# Substitutions at a minibinder's interface with a bacterial metal-binding domain

A helical tyrosine marked the binding site, accompanied by an arginine, a proline-rich loop and a stretch of leucines and histidines. The target was a mycothiol-dependent maleylpyruvate isomerase metal-binding domain-containing protein from Alphaproteobacteria. All structures and outcomes described here were computed, and remain plausible predictions without experimental verification.

Target sequence: MAAEDMPDDTAGDRDGAARAALKARQGKGARYDAARAPAEDLLLARRGTAYFARKLMELPDADLSGPSALPGLTRAHVVARVSYAARHEALALEALAGGDEGSGVGAIPQLPEALPSPDLAATLPARALRHLFHHSAVHLNVCWRDLTDADWDRQITLPDGSITTPRTLPRRRARHIWQAAIDLANGARPQDIPKYLRNA

Starting minibinder, 84 residues: SRLEELEEKKEELFDKLEDAKMYDIYMLFYQYRQQRRGERASGGPTITEEQFEQLKAEAGSQAEIIEEIVDIKDEIKEEKERLR

Predicted complex (target, then binder):
Amino acid sequence: MAAEDMPDDTAGDRDGAARAALKARQGKGARYDAARAPAEDLLLARRGTAYFARKLMELPDADLSGPSALPGLTRAHVVARVSYAARHEALALEALAGGDEGSGVGAIPQLPEALPSPDLAATLPARALRHLFHHSAVHLNVCWRDLTDADWDRQITLPDGSITTPRTLPRRRARHIWQAAIDLANGARPQDIPKYLRNA
Amino acid sequence: SRLEELEEKKEELFDKLEDAKMYDIYMLFYQYRQQRRGERASGGPTITEEQFEQLKAEAGSQAEIIEEIVDIKDEIKEEKERLR
Repeated sequence: MAAEDMPDDTAGDRDGAARAALKARQGKGARYDAARAPAEDLLLARRGTAYFARKLMELPDADLSGPSALPGLTRAHVVARVSYAARHEALALEALAGGDEGSGVGAIPQLPEALPSPDLAATLPARALRHLFHHSAVHLNVCWRDLTDADWDRQITLPDGSITTPRTLPRRRARHIWQAAIDLANGARPQDIPKYLRNA
Repeated sequence: SRLEELEEKKEELFDKLEDAKMYDIYMLFYQYRQQRRGERASGGPTITEEQFEQLKAEAGSQAEIIEEIVDIKDEIKEEKERLR
């Protein structure tokens, strides 16, 4: 149930009170998205994350070492890939928040520049892998909610060296996570993907 | 069996890790150890000694747990080789 965190069209006076109430109950992370945030793409990404999480929760731990729809890769590889994609994005967004506009130097600031490969991460015990997925998804969501209006259009550098803006990233995440639900090979079908994503 | 005991112990140790960041550090510890043995020379990023010291500092009190997990992963590898 995410209704408490959903943006509301009501006047700003009510918005301020609602935010204060959320902080009192939940502490950190009770903020609304910035007004200029890409609301539709964020919704698609968040819904995709919830859908993937449900398909993952339905799988027994033993089945994570079984084959995915991706040739030669297990379901654990699929989970590891979506998790590290979120981790890479979150670190890039945190570098923006803590650094010079558009610098992007050392896009992964505190951990070593080399992140683990999905192959190694796929060998984590099932409970650790599920925890990694959940943590990475929550962390990315917090990073999105922390971005200001201006931040959404600032320049960032992704780990692969490409240059973009945060505004483009929620749709990229949405495309990845909805496809990953199919790749997980637990009943998700192409027609489950929202129409807006199927033409990208 | 020996493999079952090792796998159970590994899972138990992973449950002691405080957050998911420690999974990243564990995997980089393992990669660094493989590097030192020459087993990763054909690929993957290189972890410098300075970076490894930073990983230890980030792990703090959990560095010992992480080292035990790395040891068990090596033992599992060795046991699988023995049974081949």

The binder engaged the target mainly through its second helix. Each mutant was derived from, and compared with, the parent sequence, meaning the best design up to that point. Substitutions always refer to the binder.

## 1. F14M, I25F and L28V

Together, F14M, I25F and L28V were predicted to make the binder bind far worse. Binder Phe14 had rested against target Leu124 and Pro125, and Leu28 against target Pro112, while Ile25 had no lasting contact. The mutant could not be placed reliably, leaving the cause unresolved.

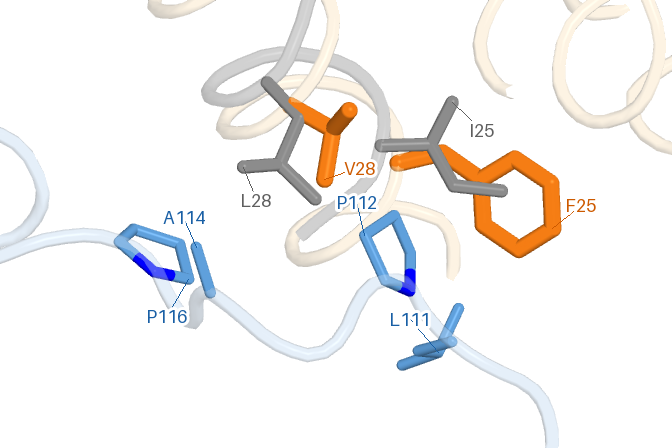
L28V and I25F overlaid on the parent pose near target Pro112 and Pro116, with old side chains gray, new ones orange and target residues blue. Each close-up shows one of several predicted models, with close polar atoms joined by dashes; the text counts only contacts that most of the models share.

## 2. M27H, R40P and A57E

With M27H, R40P and A57E in place, modelled binding was much weaker than for the parent sequence. Met27, in helix 2, had spanned target Tyr84, Pro116, Leu120, Ala121 and Leu124. Histidine hydrogen-bonded to Tyr84 but lost the last three, suggesting that a polar ring suited this hydrophobic patch poorly. Positions 40 and 57 made no steady contact.

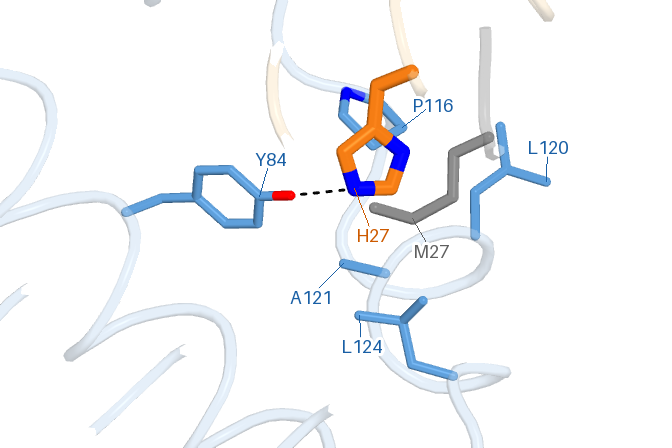
M27H among target Tyr84, Pro116, Leu120 and Leu124.

## 3. D19S and E58L

In brief, the prediction for D19S and E58L was far worse. Loop position 19 grazed target His131 before and after, while Leu58 in helix 3 reached target Ile108. Other contacts were both gained and lost, with no clear explanation for so large a decline.

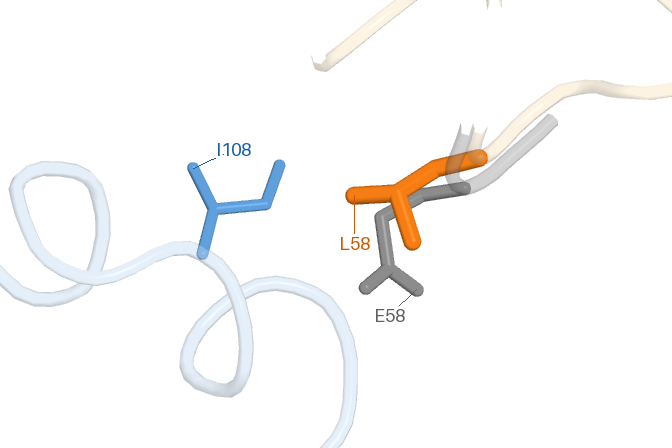
E58L beside target Ile108.

## 4. Y30L and S42P

Y30L and S42P moved predicted binding downward. Tyr30, in helix 2, had lain against target Leu120, which the shorter leucine scarcely reached. That loss may have outweighed a new backbone hydrogen bond between binder loop residue Pro42 and target Ser117.

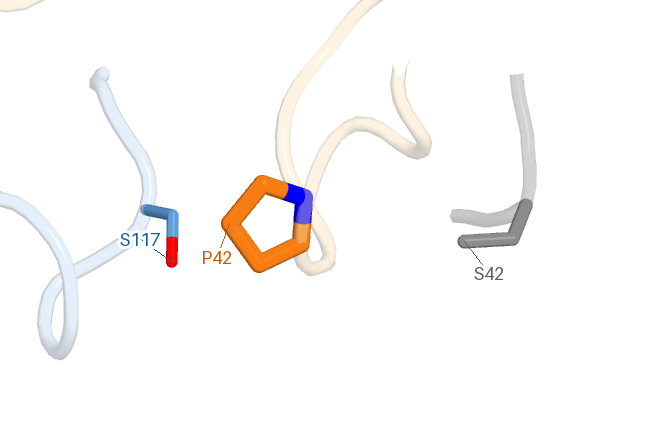
S42P near target Ser117, with the parent binder overlaid on the new pose.

## 5. E11Q and Y30L

E11Q and Y30L were expected to weaken binding. Gln11, in helix 1, preserved the contact with target Pro125, whereas Leu30 lost target Leu120. Two declines sharing Y30L suggested that the aromatic ring mattered, although neither isolated it.

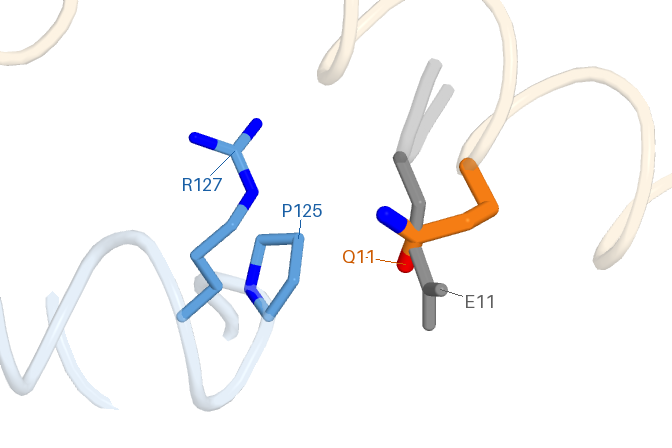
E11Q beside target Pro125 and Arg127.

## 6. F14I, D19E and D24K

F14I, D19E and D24K made the design a far worse binder in the model, and no reliable pose emerged. Asp24, in helix 2, had formed a hydrogen bond with target Tyr84 and a salt bridge with Arg87. Lysine would plausibly repel that arginine, though removing the binder's Phe14 ring could also have contributed.

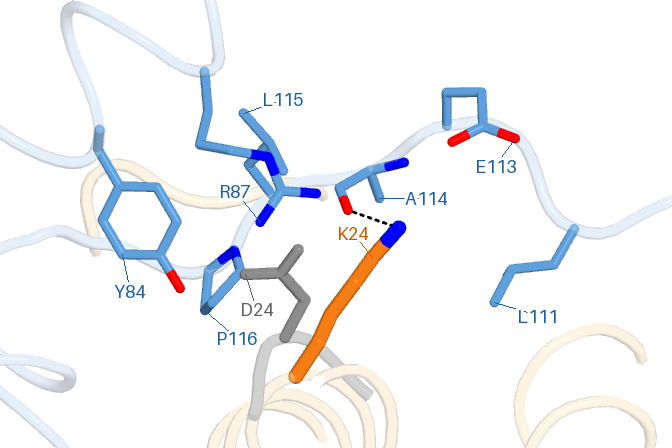
D24K near target Tyr84 and Arg87.

## 7. D24W, M27L and Q51R

With D24W, M27L and Q51R, computed binding was weaker than for the parent sequence. Trp24 lay against target Ser83, Tyr84, Arg87 and Leu132, but its bulk apparently did not compensate for the lost hydrogen bond and salt bridge. Leu27 retained all of methionine's partners except target Tyr84, and position 51 remained unengaged.

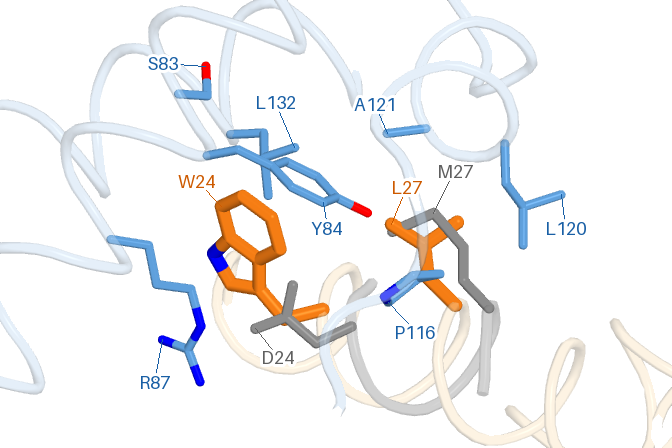
D24W and M27L among target Tyr84, Arg87, Pro116 and Leu120.

## 8. M27H, R40P and T46V

For M27H, R40P and T46V, the predicted verdict was much worse. The binder shifted, and His27 touched target Pro116, Leu120 and Leu124 but neither Tyr84 nor Ala121. Loop positions 40 and 46 had no stable partners. Histidine again seemed a poor fit, although R40P had accompanied it both times.

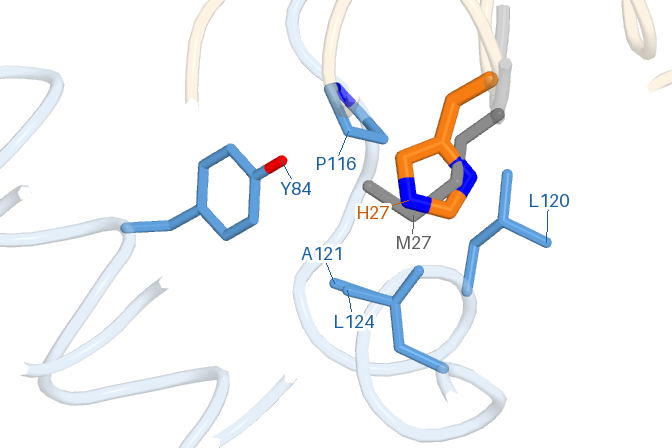
M27H with target Tyr84, Pro116, Leu120, Ala121 and Leu124.

## 9. F14L, D19I and M27A

F14L, D19I and M27A sent modelled binding sharply downward. No dependable complex was obtained. Alanine was probably too small to cover the target patch occupied by Met27, but its effect could not be separated from the loss of binder Phe14 and Asp19.

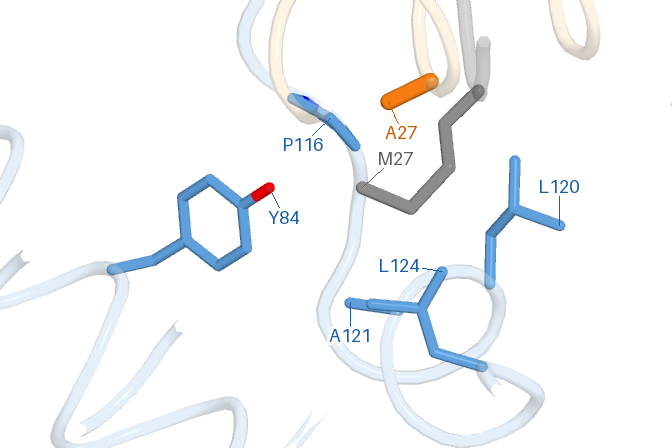
M27A overlaid on the parent pose near target Tyr84, Leu120 and Leu124.

## 10. Y23M, M27E and L55F

Y23M, M27E and L55F were expected to weaken binding greatly, and the mutant's placement was uncertain. Binder Tyr23 had contacted target Leu124, Ala128, His131 and Leu132, and Leu55 had met target Pro112. Burying a charged glutamate at position 27 would probably have been costly, perhaps compounding the loss of the tyrosine.

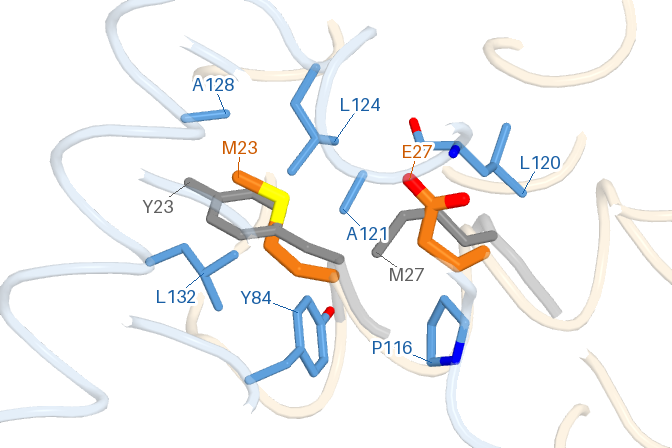
M27E and Y23M overlaid on the parent pose near target Leu120, Leu124 and Ala128.

## 11. Y23I and K73G

Y23I and K73G made predicted binding far worse. In helix 2, Ile23 kept target Leu124 and Ala128 but lost Leu132 and His131, including tyrosine's hydrogen bond to the histidine. Lys73 had only brushed target Leu120 and Thr123, although glycine might also have destabilized the binder's fourth helix.

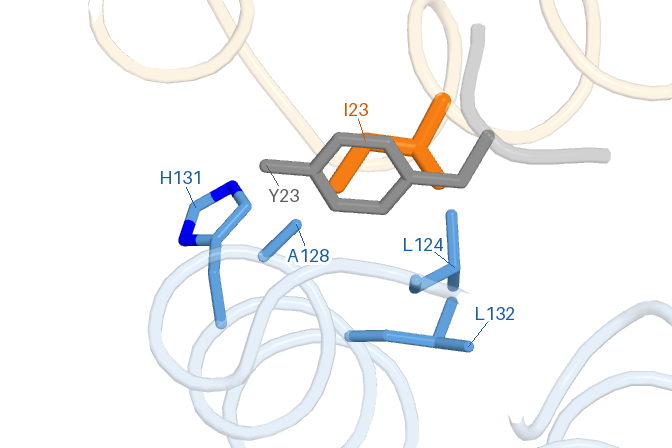
Y23I among target Leu124, Ala128, His131 and Leu132.

## 12. E18P and M27L

With E18P and M27L in place, predicted binding was stronger, and this mutant replaced the starting design as the parent sequence. Leu27 preserved all of methionine's contacts, while binder Gln31 and Ser42 gained hydrogen bonds to target Ser117, and Lys73 to target Thr123. Pro18 had no steady partner but may have stiffened its loop, and leucine may have supplied a less flexible hydrophobic anchor. Their contributions could not be separated.

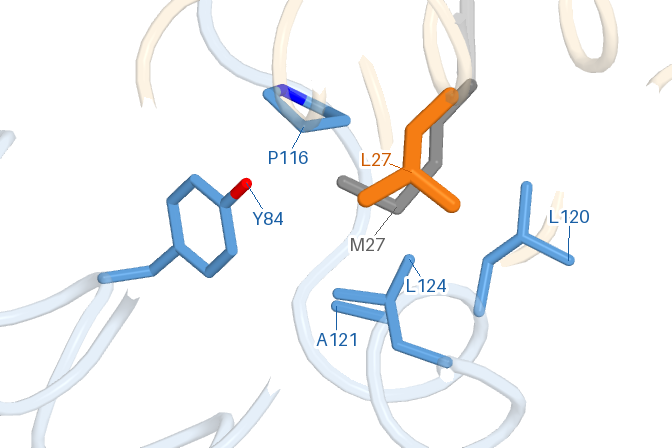
M27L among target Tyr84, Pro116, Leu120 and Leu124.

## 13. Y30R and Q31W

Put briefly, Y30R and Q31W were computed to be far worse. Arg30 exchanged packing against target Leu120 for a hydrogen bond to Thr123. Its neighbour Trp31 kept target Leu120 but lost Pro116 and the bond to the Ser117 backbone. The binder shifted and shed other contacts along helix 2, suggesting that the added charge or bulk was poorly accommodated.

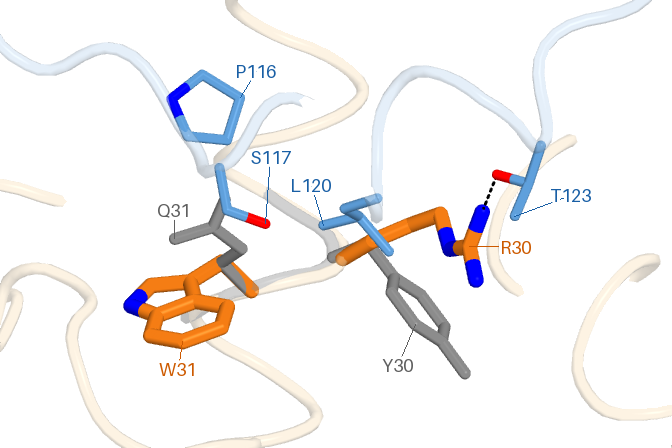
Q31W and Y30R near target Pro116, Ser117, Leu120 and Thr123.

## 14. E11N, Q54R and E58L

E11N, Q54R and E58L moved modelled binding upward and were carried into the parent sequence. Two previously unengaged positions in helix 3 now reached the target loop: Arg54 formed a salt bridge with its Glu113, and Leu58 settled against its Pro112. Asn11 retained target Pro125. Complementary charge beside nonpolar packing plausibly explained the gain, although E58L had accompanied a decline in mutant 3.

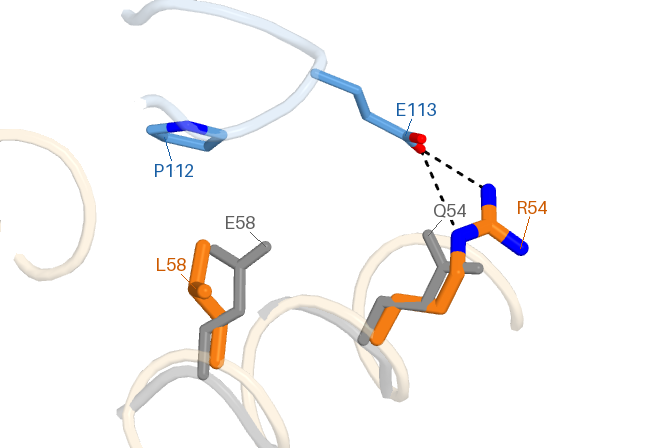
E58L and Q54R beside target Pro112 and Glu113.

## 15. Y23F, S42P and E64P

Y23F, S42P and E64P were expected to weaken binding and were not retained. Phe23 still touched target Ala128 and His131, but lost Leu124 and, lacking a hydroxyl, the hydrogen bond to His131. Pro42 lost the backbone bond to target Ser117. Pro64 made no lasting contact but may have disturbed helix 4.

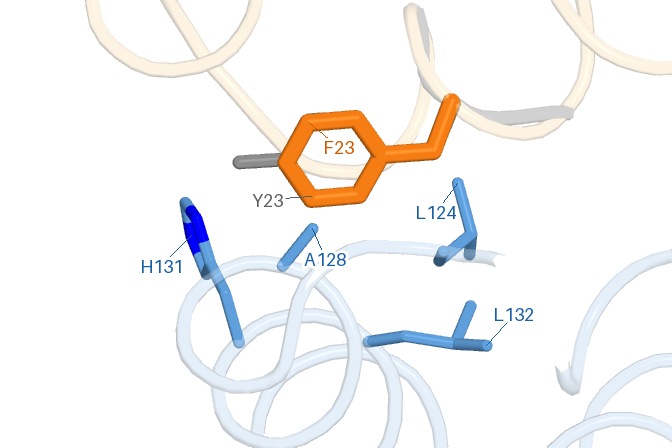
Y23F near target Leu124, Ala128 and His131.

## The resulting design and the target's preferences

The best design was mutant 14, which carried E11N, E18P, M27L, Q54R and E58L. It was predicted to bind far better than the starting design, with a confidently modelled interface.

Final sequence: SRLEELEEKKNELFDKLPDAKMYDIYLLFYQYRQQRRGERASGGPTITEEQFERLKALAGSQAEIIEEIVDIKDEIKEEKERLR

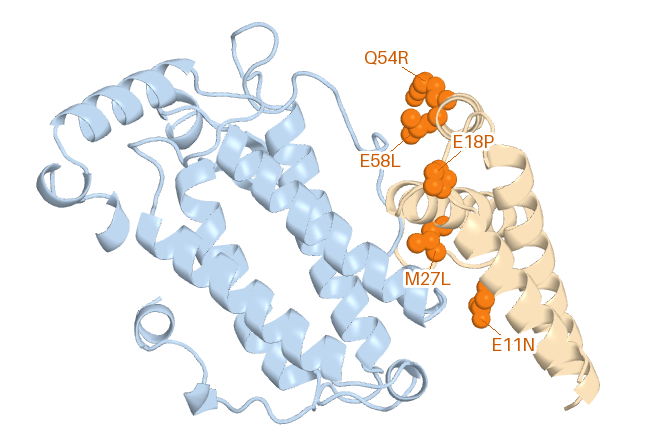
The final complex, with the target pale blue, the binder pale orange and side chains differing from the start as orange spheres.

The predictions favored an interface centred on binder helix 2: an aliphatic Leu27 on the patch around target Leu120 and Leu124, an acidic Asp24 facing target Tyr84 and Arg87, Tyr23 hydrogen-bonded to target His131, and an aromatic Tyr30 against target Leu120. On the flanks, they favored keeping Phe14 against target Leu124 and Pro125, and pairing a basic Arg54 and nonpolar Leu58 with target Glu113 and Pro112. Binder Asp15, salt-bridged to target Arg127, was never varied.

Because substitutions always came in groups, the features to avoid were inferred. The predictions disfavored mutants with polar, charged or very small residues at binder position 27, a positive charge or large ring at 24, tryptophan at 31, or replacements for Phe14, Asp19, Tyr23 or Tyr30.